User: The target is a lysozyme from Paracoccaceae: MAVAQHNFTPLAVEFIGGWEGLRLQAYRDIVGVWTVCYGETKGVKAGDKYTKRECDAMFTVEIASYRAGLRGYFTAETKAVRLTTPREVAYVSLAYNVGVRGAGKSTATRRLNAGRIAAGCDALTWWNKAGGRVIRGLVRRRSGEYAMCMQGQG

The starting design is a 94-residue minibinder: MKTYIVNFKLKNGIKFKLIKDVSDDEDGPDDLYLAVETKDGELVDYNFLRRKLFQDFPYDDIDDSDEGLKKAVKSLENIGVEIDLDSITVEEKE

Where does it sit?

Model: It is modelled across a site that includes target residues I30 and V31, the acidic E20, a helical stretch around Y96 and N97, and the largely looped segment from W126 to L138. All structures and binding outcomes here are computed, with none measured. Each mutant is compared with the parent, meaning the best design so far.

User: What do the binder mutations P29Y and N47M do?

Model: The calculation strongly disfavors them. In the parent, loop residue P29 rests on target W127, and N47 in the first helix grazes target N97. The mutant cannot be placed reliably, so its contacts are unknown and neither mutation can be blamed alone.

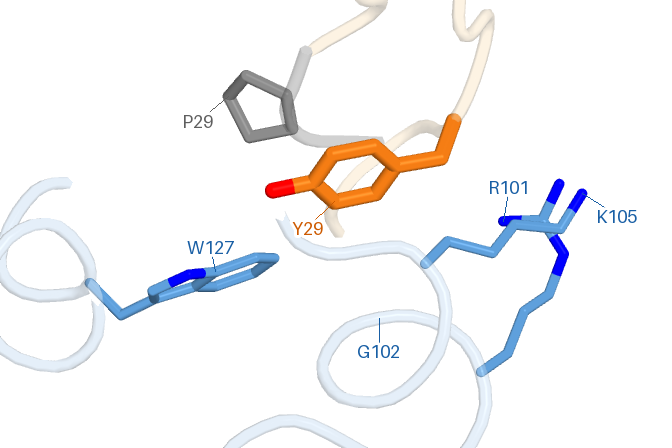
P29Y is overlaid on the parent's pose near target R101 and W127, with the old side chain gray, the new one orange and target residues blue. Only one of the repeated predictions is pictured each time, with dashes for its possible hydrogen bonds; a bond that most other predictions lack is treated as absent in the text.

User: How about G41N with L49I?

Model: This pair is disfavored. Strand position 41 keeps its backbone hydrogen bond to target R133, but helix position 49 loses its packing against target V31. Binder N12, R50 and K52 also lose contacts. Isoleucine branches closer to the backbone than leucine and may fit V31 less well.

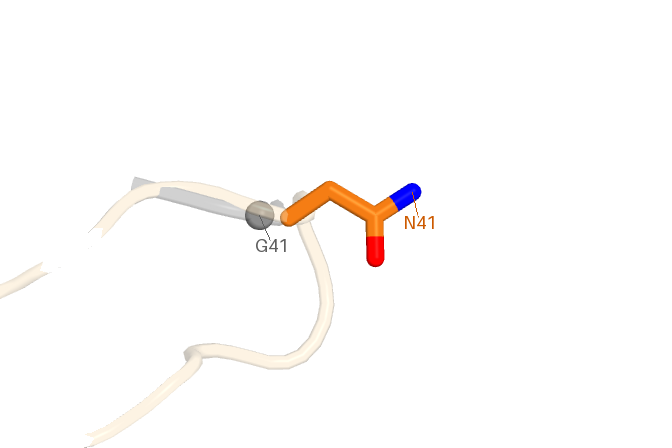
G41N is shown with no target residue near enough to draw.

User: And L43Q with Q55N?

Model: They are heavily disfavored. The parent's strand residue L43 lies against target R133 and I135, while loop residue Q55 only brushes target E62. No dependable pose emerges for the mutant, though making a hydrophobic contact polar is a plausible cost.

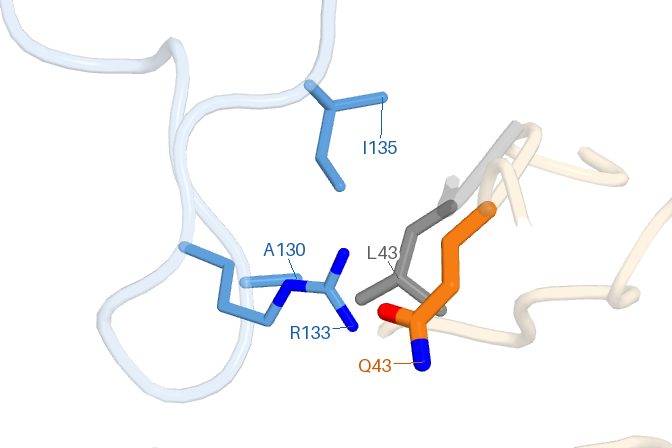
L43Q appears beside target A130, R133 and I135.

User: What happens with D45N and R51K?

Model: The calculation disfavors this mutant. In the first helix, K51 retains arginine's salt bridge to target E20 and its packing on target Y96. Strand position 45 trades packing on target L138 for a faint contact with A130, and binder F48 leaves target T41. Either mutation could be responsible.

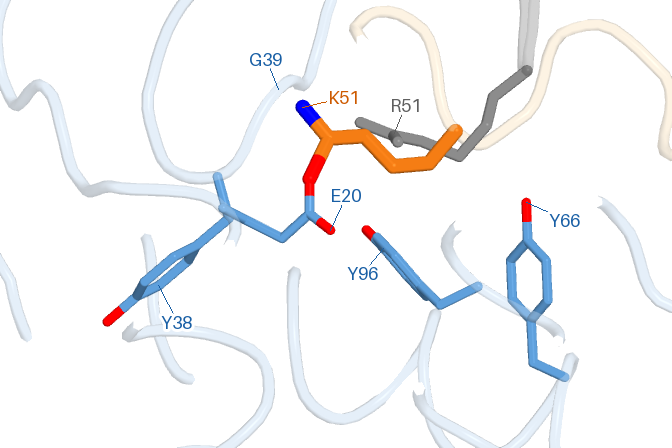
R51K is drawn with target E20, Y66 and Y96.

User: What about L10V and N12W?

Model: The result is essentially neutral, and the parent stays. The smaller V10 still reaches target V31 from its strand. Loop position 12 gives up its hydrogen bond to the backbone of target I30, while binder P29 gains contacts with target G102 and K105. That bond may be dispensable, or its loss offset.

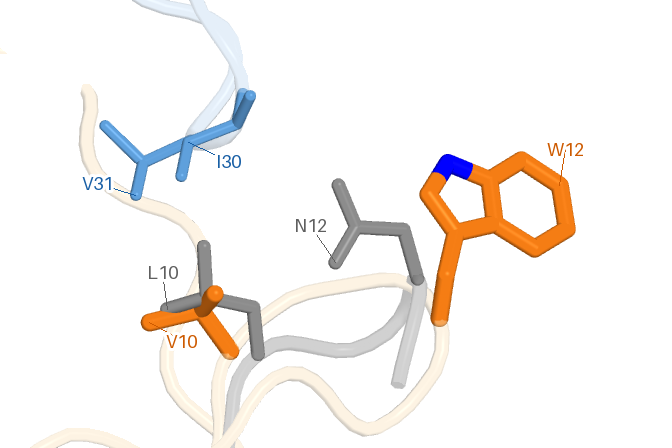
L10V and N12W are shown near target I30 and V31.

User: How does Y33E with K52R fare?

Model: It is strongly disfavored. In the parent, strand residue Y33 covers target A130 and L138, and helix residue K52 leans on target T41. The mutant has no trustworthy pose, but a carboxylate would probably suit that nonpolar patch poorly.

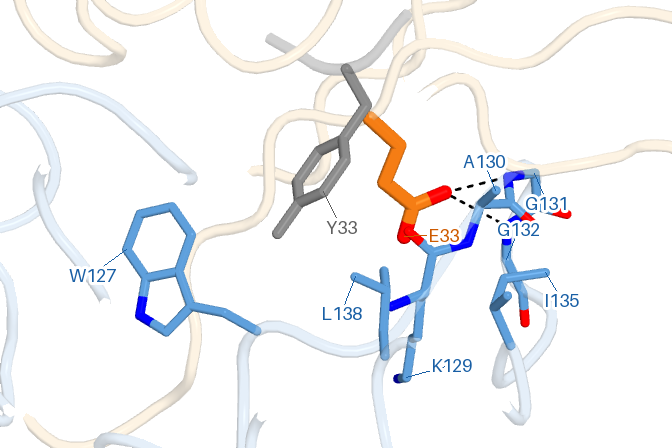
Y33E appears among target residues including A130, I135 and L138.

User: And R51L with F54M?

Model: The calculation disfavors them by a wide margin. Leucine cannot form the salt bridge that R51 makes with target E20, whereas loop residue F54 has only glancing contact with target V98 and G99 to lose. The missing charge seems the likelier cause, although the mutant's placement is too uncertain to tell.

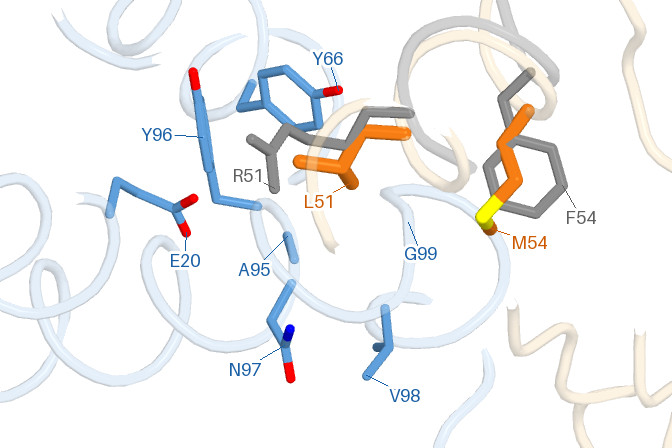
R51L and F54M are drawn with target E20, Y96, V98 and G99.

User: What comes of S23E with P29Y?

Model: This mutant is favored and becomes the parent. Loop position 23 has no lasting target contact before or after. Where proline met target W127, Y29 lies against target K129 and G132, and binder D27 gains packing on target S106 and hydrogen bonds to T107. Binder D31 leaves target W127, and binder D60 loses its salt bridge to target R101.

The loop appears to find a better seat. Since P29Y also featured in the first mutant, that setback may reflect N47M or the combination.

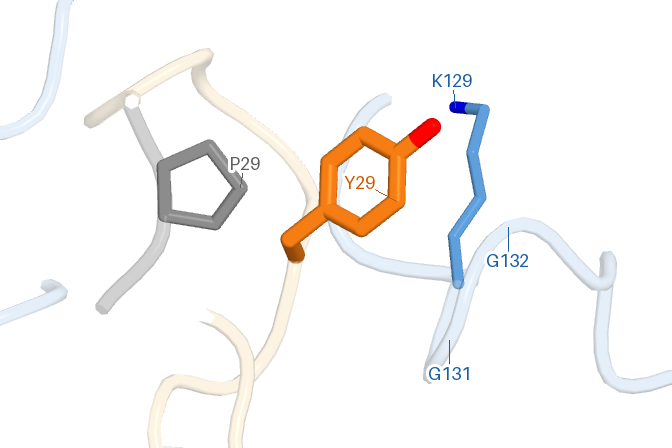
P29Y is shown near target K129, G131 and G132, with the old binder overlaid on the new pose.

User: What do D45E and I79L do?

Model: They are sharply disfavored. Position 45 keeps a marginal contact with target L138 and loses one with N97, while position 79, in the second helix, skims target T41 as well as V33. Binder E42 loses a salt bridge to target R136, and binder Y29 leaves target G132. These modest changes do not clearly explain so large a drop.

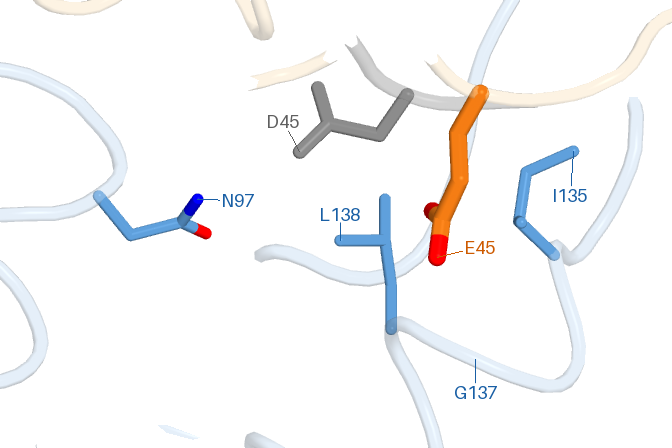
D45E appears with target N97, I135, G137 and L138.

User: How about R51K with F54I?

Model: The calculation disfavors the pair. Lysine again keeps the bridge to target E20, but lacks arginine's hydrogen bond to target Y96 and its packing on Y66. Position 54 makes no stable contact either way, and binder D27 loses contacts with target S106 and T107. Charge alone may not replace arginine's broad, hydrogen-bonding tip.

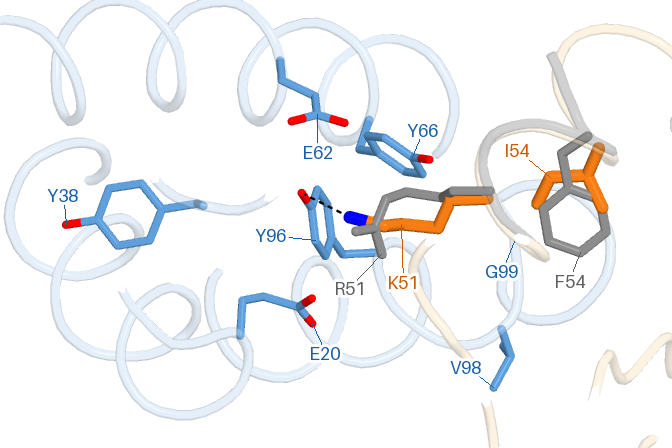
R51K and F54I are shown with target E20, Y66, Y96 and V98.

User: And Y59F with V81I?

Model: That mutant is disfavored. Both loop positions gain contact: F59 settles against target R101, which tyrosine only grazed, and I81 reaches target V33 in addition to V31. Binder N47 gains a hydrogen bond to target N97, while binder R51 leaves target Y66. The contacts offer no clear reason for the outcome.

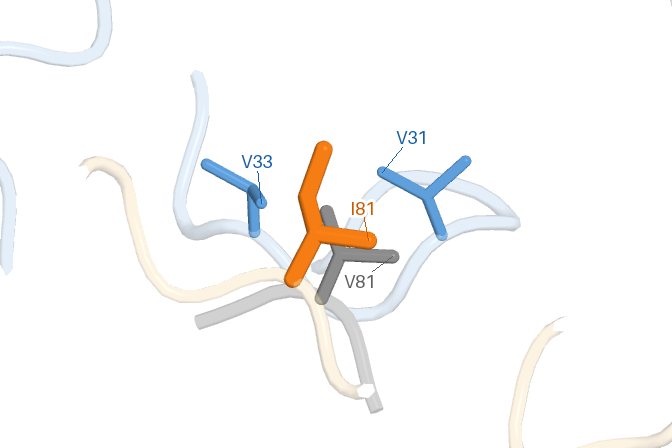
V81I is drawn beside target V31 and V33.

User: What happens with Y33F and V44K?

Model: The calculation favors them, and both carry forward. F33 covers target A130, I135 and L138 just as tyrosine does in the parent, suggesting that the ring suffices without its hydroxyl. Strand position 44 has no persistent target contact in either form. Binder R51 loses its packing on target Y66, and no new contact accounts for the gain.

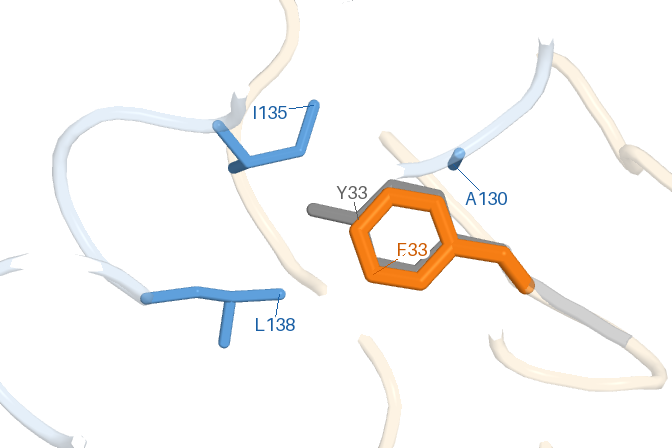
Y33F appears against target A130, I135 and L138.

User: What about R50H and R51H?

Model: Together they are heavily disfavored. In the first helix, H50 keeps the hydrogen bond to the backbone of target N97 but loses packing on V98. H51 still touches target Y96, without the bond to its backbone or the bridge to E20. Binder D27 also loses its bonds to target T107. Histidine, shorter and mostly uncharged, is probably a poor partner for E20.

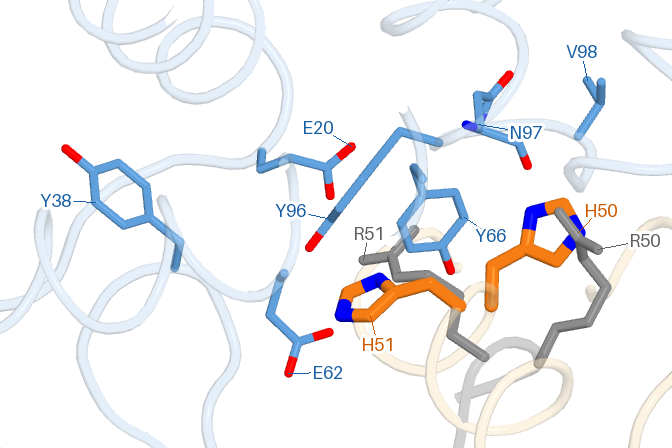
R50H and R51H are drawn with target E20, Y96, N97 and V98.

User: How do D27G and G28E fare?

Model: They are disfavored. In the parent's loop, D27 hydrogen-bonds to target T107 and nestles among S106, W126 and W127, while G28 pairs backbone to backbone with target N128 and K129. G27 holds none of these contacts. E28 takes over the bonds to T107 and the packing on W126, but the backbone pairing disappears, perhaps because it relies on glycine's flexibility.

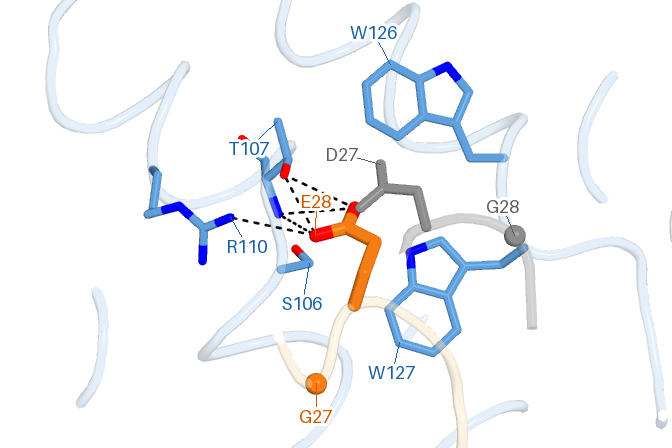
D27G and G28E appear near target S106, T107 and W126, with the old binder overlaid on the new pose.

User: And D27L with G28T?

Model: The calculation strongly disfavors this version. L27 retains only packing on target W126, and T28 has no steady partner. Binder D31 also loses its salt bridge to target R101. This time neither residue bonds to T107 and the backbone pairing is gone too, which may explain the larger penalty.

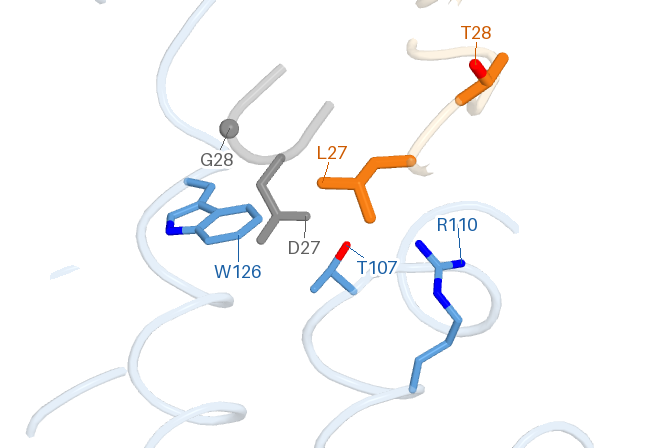
D27L and G28T are shown by target T107, R110 and W126, with the old binder overlaid on the new pose.

User: What do F48R and R50K do?

Model: This pair is favored, giving a new parent. Helix residue F48 rested on target D29, whereas R48 hydrogen-bonds to target Y27 and the backbone of E20 and lies against G39. K50 keeps the bond to target N97's backbone but leaves V98, and binder N47 now bonds to and packs against N97. The added polar contacts plausibly drive the gain, though neither mutation is tested alone.

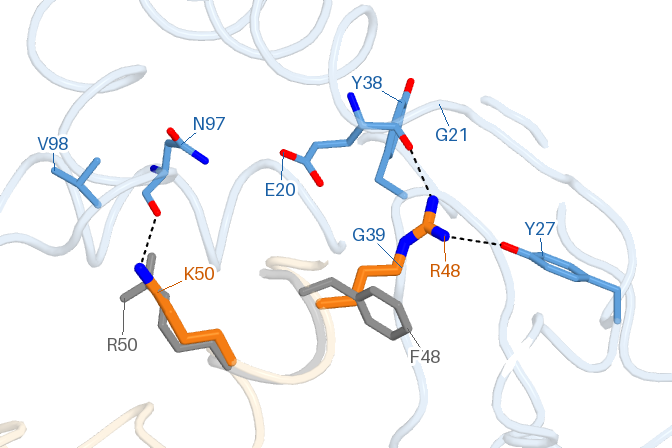
F48R and R50K are drawn with target E20, Y27, G39 and N97.

User: How about A35G with T38I?

Model: They are strongly disfavored. Neither strand position has a steady target contact in the parent, and I38 merely brushes target I30. Yet the pose shifts: binder G28 loses its pairing with target N128 and K129, and binder Y29 comes off K129. Glycine may loosen the sheet, or isoleucine may nudge the binder aside.

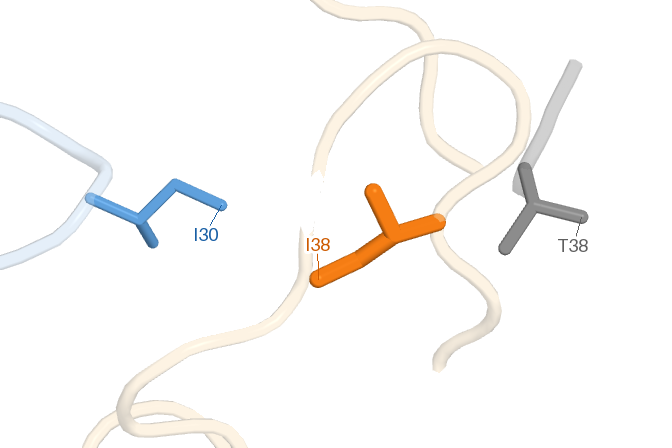
T38I appears near target I30, with the old binder overlaid on the new pose.

User: Which design comes out best overall?

Model: The one carrying S23E, P29Y, Y33F, V44K, F48R and R50K, which the calculation greatly favors over the start and whose interface is predicted with confidence.

Its sequence is: MKTYIVNFKLKNGIKFKLIKDVEDDEDGYDDLFLAVETKDGELKDYNRLKRKLFQDFPYDDIDDSDEGLKKAVKSLENIGVEIDLDSITVEEKE

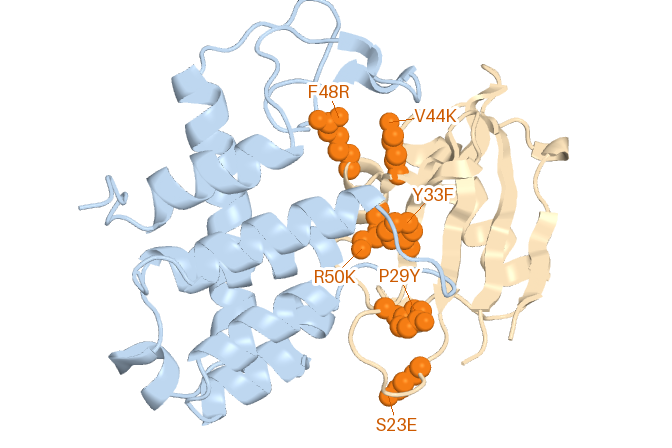
The final complex has the target in pale blue, the binder in pale orange and side chains that differ from the start as orange spheres.

User: What does this target want from a binder?

Model: The predictions favor a polar helix flanked by hydrophobic contacts, though paired mutations make each preference an inference. On the binder's helix, they favor arginine at 51 for target E20 and Y96, arginine at 48 for target Y27 and the E20 backbone, and hydrogen-bond donors at 47 and 50 for target N97.

On one flank, binder F33 and L43 supply a ring and an aliphatic side chain for the patch around target I135. On the other, binder L10, F16, Y46, L49 and V81 surround target V31. The preferred binder loop has aspartate at 27 for target T107, glycine at 28 for backbone pairing, and tyrosine at 29 against target K129 and G132.

The predictions argue against replacing binder R51, D45 or the D27 and G28 pair, putting a charge at 33, or making 43 polar. They also suggest caution with strand positions 35 and 38, where mutations can move the pose despite little direct contact.